Designing a minibinder against a DUF2695 domain-containing protein

The target is a DUF2695 domain-containing protein from Actinomycetes.

Target sequence: MKANTKSAEAERIVREAALALMTPDLGECLVCFVDRQLRSFGYDNTHRFTLQYRDASAPRSTAIIKRLSRLGACCCDCEIFLNAYEPAFALWSKERWVEDPSGGEICIEGGPPDVMPPCAGVRRGTVMPCRNWVRALRRGR

Starting binder, 78 residues: NEKVRRAVRFVLEEAKRYPEDEVLEIVFRFLRENAGAVGEAVRELLAESNMEDFSESARKEIRKLRRKIAEEEAKKAQ

The predicted pose of the binder on its target:
Amino acid sequence: MKANTKSAEAERIVREAALALMTPDLGECLVCFVDRQLRSFGYDNTHRFTLQYRDASAPRSTAIIKRLSRLGACCCDCEIFLNAYEPAFALWSKERWVEDPSGGEICIEGGPPDVMPPCAGVRRGTVMPCRNWVRALRRGR
Amino acid sequence: NEKVRRAVRFVLEEAKRYPEDEVLEIVFRFLRENAGAVGEAVRELLAESNMEDFSESARKEIRKLRRKIAEEEAKKAQ
């Protein structure tokens, strides 16, 4: 059955919204894209967002899963952040001491940022991260 | 999160322009099917919105969407 004109408009709206949700931004690196997709959609124990990135921004990188596996991210998108890459060290919060309401001091532990800055940009076709990400120092250790 | 926010804003703005029940059901079904991913953006954007800008049919769909988002948040809390 052919859709009427109103159904076609509704499907256009949905398609445009879906594309916006699933497409890397111009210049967005692999790691930033996968990070925001995992935060928005959760993970399903696959490489679905890595493959979305490859298909949209780096179609010649046919060995991307093998490359990620060598870095320790063999099974799913989330392993990128466990084993392959971490936020650049300059982005980490530092340990600091603050005064509590009673006048004492409370130690705020340092750690990785809660929110990553915007992607710093990469050239089209690469699967390397932007400068906001670095290789994890000790994979699996 | 900005990509999600832009997509949700696009859908909500388009919903104001189409009073037809058929269009509204399709576009809000998309949001409900993605409620886990879009819920935060929907809450933020609806809080910024004047509900009088939406038709009665769109407001009915918004109530369904809010219920679906609440269900998804309850599941995540488990």

All structures and outcomes here come from computation, and none has been measured in an experiment.

Swap in F30H, in the binder's second helix, and the design ends up a weaker predicted binder. Histidine is smaller and more polar than phenylalanine, so hydrophobic surface may matter here. Neither this variant nor the start has a reliable placement on the target, however, so there are no contacts to check that against. The start remains our working design.

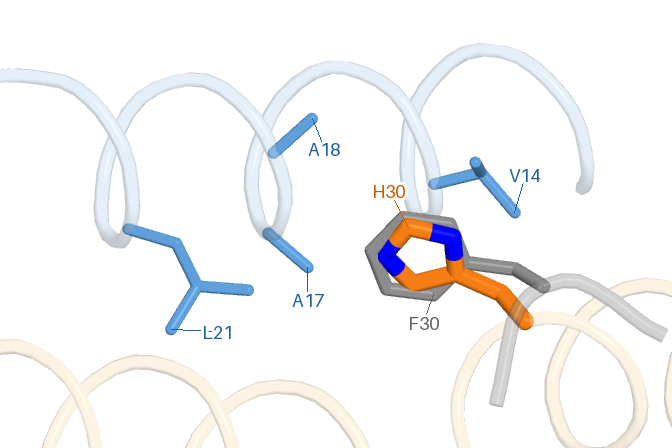
F30H near target V14, A17, A18 and L21, with the old side chain in gray, the new one in orange and target residues in blue. Dashes in these pictures mark polar contacts in a single prediction; a bond that most other predictions lack is treated as absent in the text.

Under E20R, predicted affinity for the target goes down. The mutation turns a negative charge positive in the loop between the binder's first two helices. How the proteins fit together is still uncertain, so the cause stays open, and E20 is kept.

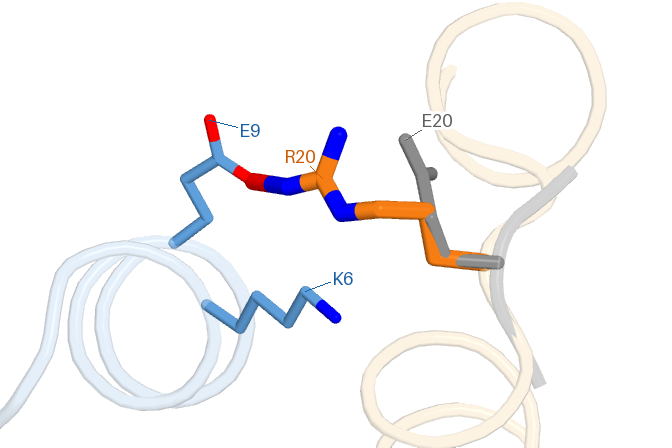
E20R with target K6 and E9.

If we introduce N1S and V27L, we see far tighter predicted binding. The binder now takes up a defined position. At its N terminus, S1 hydrogen bonds to target D25, while L27 in the second helix rests against target A10 and I13. Leucine reaches farther than valine and plausibly fits this nonpolar patch better, but the two mutations arrive together and share the credit. Both enter the working design.

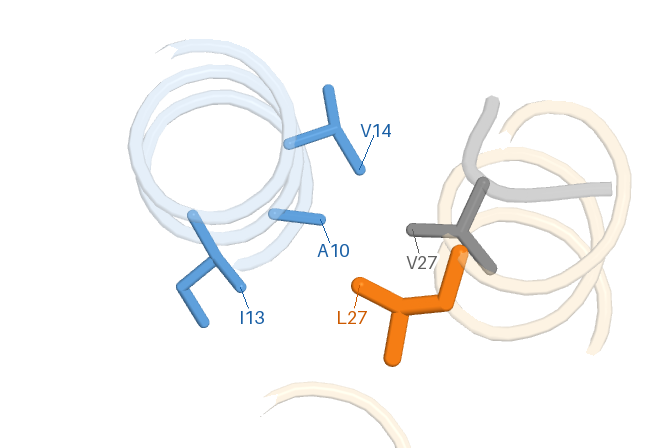
V27L with target A10, I13 and V14.

Taken alone, the E20W variant is expected to bind less tightly than the working design. The glutamate only grazes target K6, whereas tryptophan lies against it. Binder F10 and V23 gain contacts, but binder Y18 loses target K6, and binder I26 loses target E11 and V14. The large ring may unsettle its neighbors, and it also removes a negative charge beside a lysine.

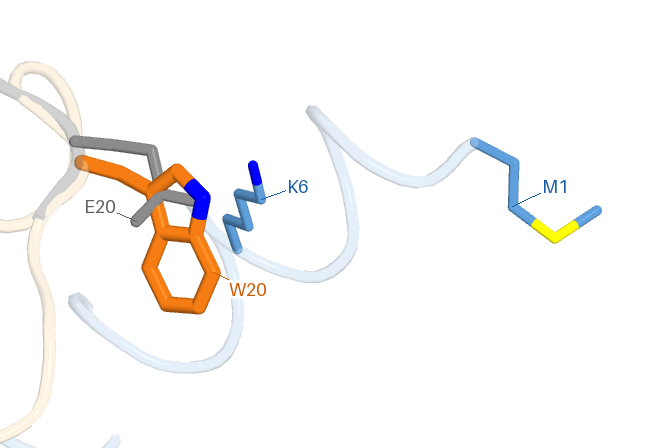
E20W with target M1 and K6.

V23E, in the binder's second helix, disfavors binding in the prediction. Valine sits against target K6. Glutamate keeps that contact, adds target S7 and A10, and hydrogen bonds to the side chain and backbone of S7. Elsewhere, though, binder E14 comes close to the like-charged target E9, binder K3 slips off target T23, and binder I26 leaves target V14. Those changes, plus the cost of partly burying a charge, probably outweigh the new bonds.

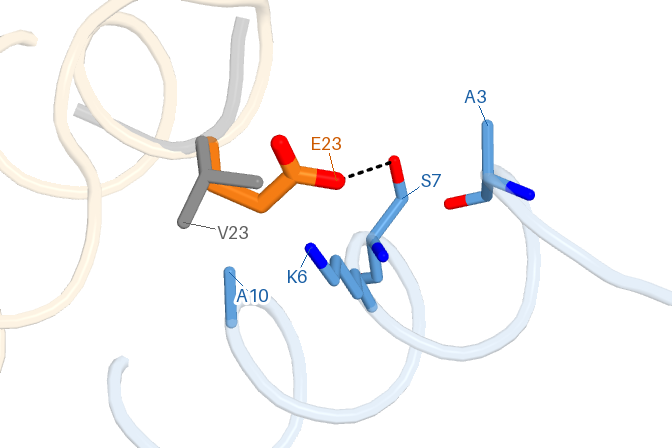
V23E with target A3, K6, S7 and A10.

With N34R and A37L, modelled binding deteriorates sharply versus the working design. Binder N34 and A37 both nestle against target L21, and A37 also meets target F41. After the swap, R34 only brushes those two residues, L37 keeps L21 alone, and binder V38 loses its contact with L21. This part of the target seems to suit compact side chains, though either mutation could be responsible.

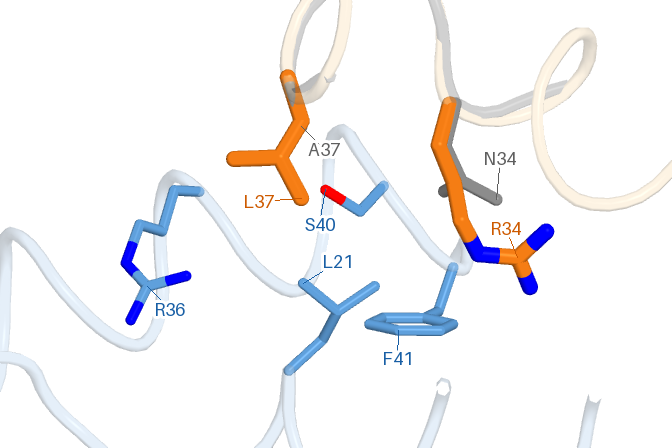
N34R and A37L with target L21, R36, S40 and F41, the old binder overlaid on the new pose.

Swap in K3N, near the start of the first helix, and the design ends up a stronger predicted binder. Lysine lies along the target loop at T23 and D25, hydrogen bonding to the backbone of target P24 and, through its own backbone, to D25. Asparagine keeps both bonds and adds others to the T23 backbone and the D25 side chain. Binder S1 also gains a hydrogen bond and packing with target R36. A short amide appears well matched to the loop's polar groups, and K3N joins the working design.

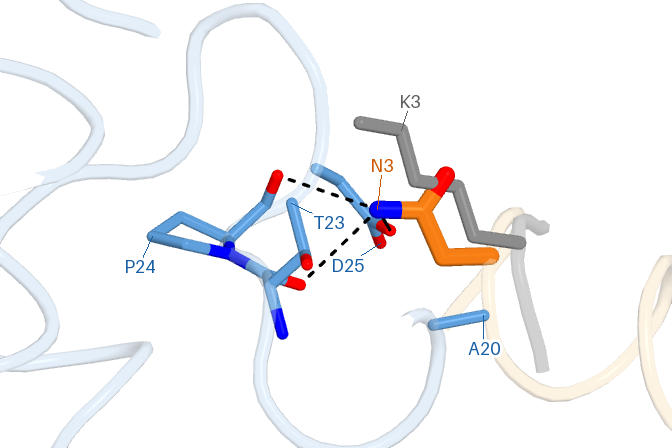
K3N with target A20, T23, P24 and D25.

Under N3R, computed affinity goes down. Arginine stretches across target A20 and T23, but gives up the bonds that asparagine's side chain makes to T23 and D25. A positive residue might look attractive near an aspartate, yet no salt bridge appears. Hydrogen bond geometry seems to count for more than charge here.

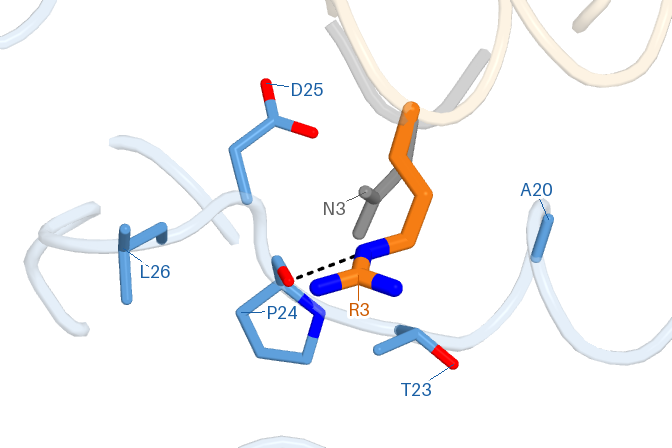
N3R with target A20, T23, P24, D25 and L26.

If we introduce N3K and I26S, we see much looser predicted binding. Lysine bonds to target T23 but does not reproduce asparagine's network along the loop. Meanwhile binder I26, which covers target S7, A10, E11 and V14, becomes a serine that hardly reaches A10 and V14, and binder L27 loses target A10. Lysine already ranks below asparagine at position 3, and the lost nonpolar packing probably adds to the damage.

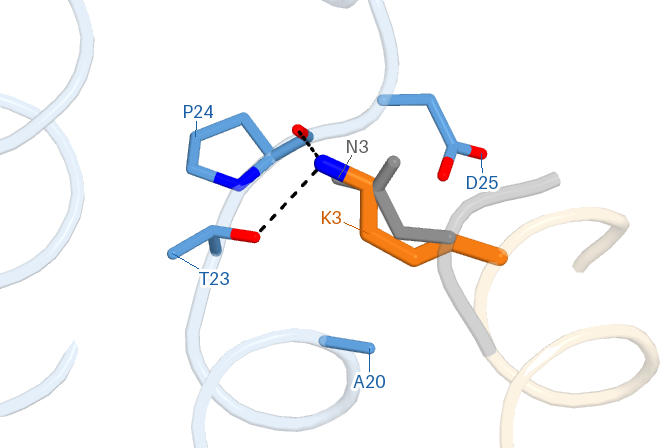
N3K with target A20, T23, P24 and D25.

On its own, the E14D variant is expected to bind far less tightly than the working design. Binder E14, in the first helix, leans on target I13. With aspartate, the complex no longer has a dependable arrangement. The charge is unchanged, so the likely causes are aspartate's shorter reach and lower helix propensity, though no contacts are available to confirm either.

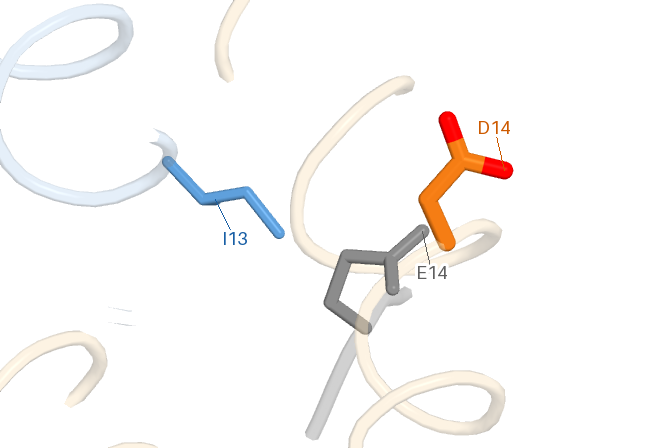
E14D with target I13.

V4M and I26M, both within the binding region, together have a neutral influence on predicted binding. M4 touches target L21 as valine does, while M26 keeps target A10 and E11 but lets go of S7 and V14. Binder A7, F10 and A37 pick up contacts, and the binder's N3 side chain loses target D25. Gains and losses appear to cancel, and neither mutation is carried forward.

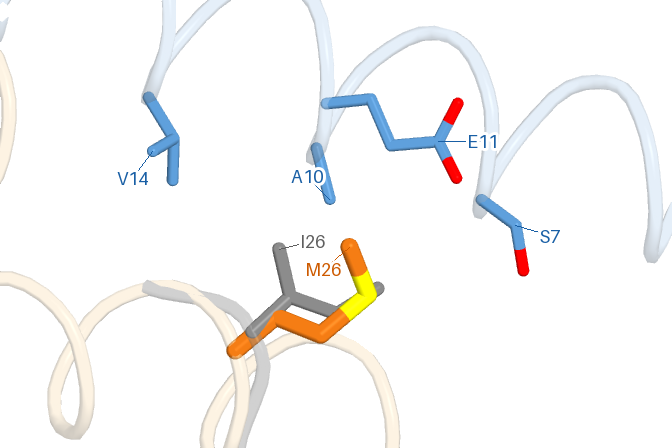
I26M with target S7, A10, E11 and V14.

With S1Q, modelled binding deteriorates versus the working design. Serine hydrogen bonds to both target D25 and target R36, whereas glutamine holds only R36. Farther away, binder Y18 loses target K6. The small hydroxyl seems better placed than the longer amide to bridge the two charged residues.

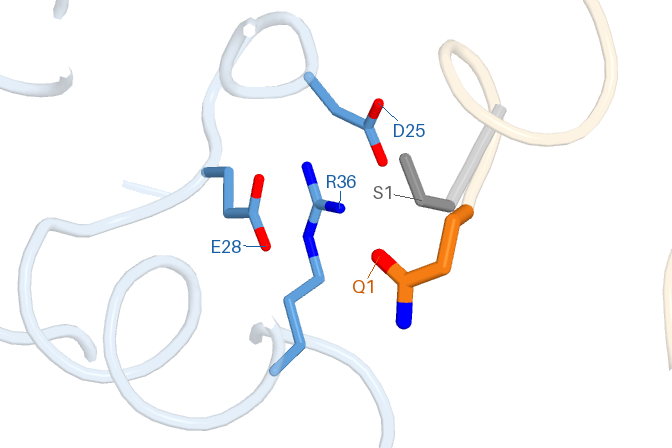
S1Q with target D25, E28 and R36.

Swap in E2Y and N3W and the design ends up a weaker predicted binder. Binder position 2 bonds to target D25 through its backbone, which tyrosine does too. Tryptophan at position 3 covers target A20 and T23 and keeps the bond to P24, but loses those to T23 and D25. The contacts point toward N3W as the cause, although no variant separates the pair.

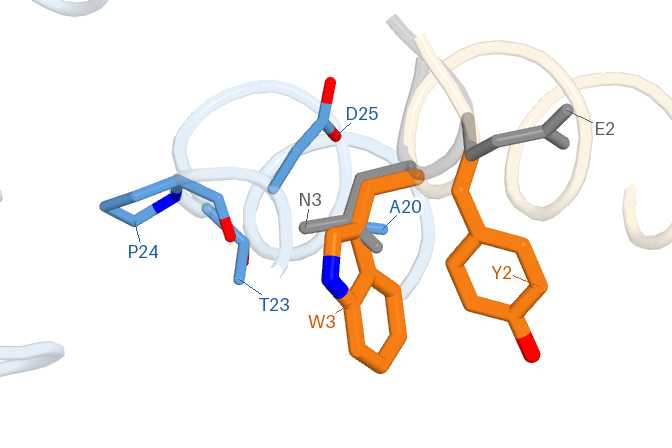
E2Y and N3W with target A20, T23, P24 and D25.

Under R29K, predicted affinity holds steady. This second-helix arginine only skims target E11, and lysine makes no lasting contact with the target. A swap that preserves charge at the edge of the interface probably has little to disturb. The working design keeps R29.

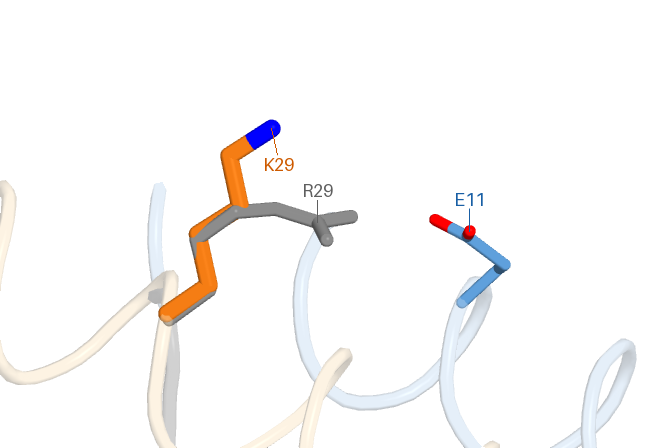
R29K with target E11.

If we introduce F30P, we see far looser computed binding. The binder's phenylalanine spans target V14, A17, A18 and L21, a nonpolar stripe along a helix. Proline reaches only V14 and A17, and new contacts from binder A7, F10 and N34 do not compensate. Proline also lacks the backbone NH that helical hydrogen bonding needs, so it may distort the binder's second helix.

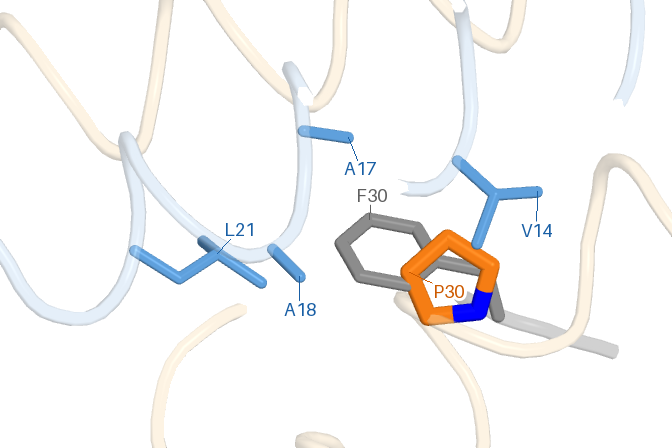
F30P with target V14, A17, A18 and L21.

Taken as a pair, I26V and F30A are expected to leave the binder much less tightly bound than the working design. V26 retains target A10 and E11 but loses S7 and V14, and A30 touches only target V14. Binder N3 also drops its side-chain bond to target D25. Alanine is comfortable in helices, so missing nonpolar bulk is a likely cause. The two mutations cannot be separated, but every variant that replaces F30 fares worse.

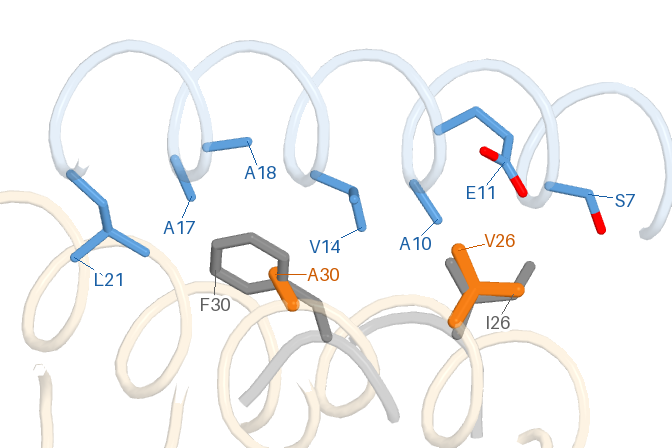
I26V and F30A with target S7, A10, E11, V14, A17, A18 and L21.

G36R, in the binder's second helix, favors binding in the prediction. Glycine makes only glancing contact with target S40, while arginine reaches out to hydrogen bond with the backbone of target R39. That bond may explain the gain, and replacing a flexible glycine may also steady the helix. Binder F10 gains target E16 as well, but it does so in several weaker variants too. G36R is carried forward.

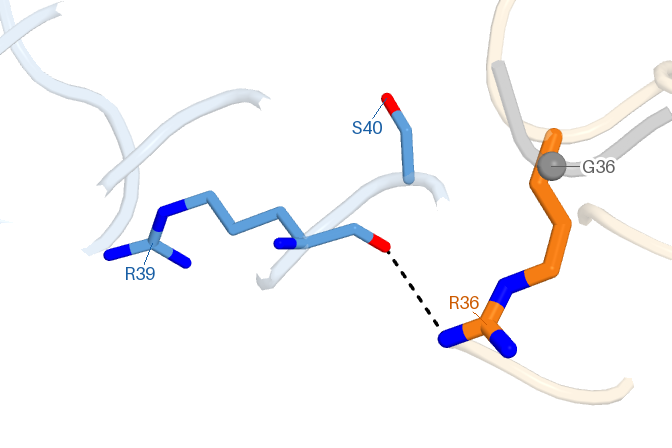
G36R with target R39 and S40.

The best design of the series carries N1S, K3N, V27L and G36R. Its predicted binding is far better than the start's, and its interface is modelled with confidence.

Final sequence: SENVRRAVRFVLEEAKRYPEDEVLEILFRFLRENARAVGEAVRELLAESNMEDFSESARKEIRKLRRKIAEEEAKKAQ

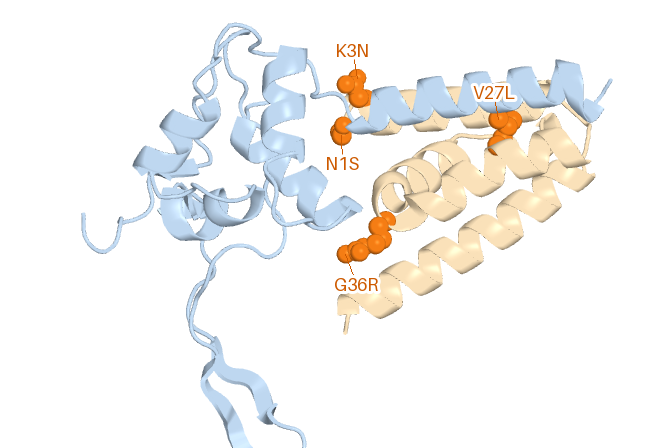
The final complex, with the target in pale blue, the binder in pale orange and side chains that differ from the start as orange spheres.

The predictions favor a binder that covers the target's nonpolar stripe of A10, I13, V14, A17, A18 and L21. That means a large hydrophobic ring at binder position 30, supported by sizeable nonpolar side chains such as I26 and L27. Binder E14 is preferred to the shorter aspartate against target I13. Near target K6, the favored binder residues are V23 and E20, the latter forming a salt bridge with that lysine in the final model. Compact N34 and A37 suit the surface around target L21 and F41.

At the target's T23 to D25 loop, the predictions favor short polar side chains: serine at binder position 1, bridging target D25 and R36, and asparagine at position 3. A long arginine does suit binder position 36, where it can reach the backbone of target R39. The changes they disfavor are shrinking the hydrophobic center or putting proline in it, adding charge at position 23, replacing the glutamate at 20 with arginine or tryptophan, enlarging 34 and 37 together, and placing long or bulky side chains at 1 and 3.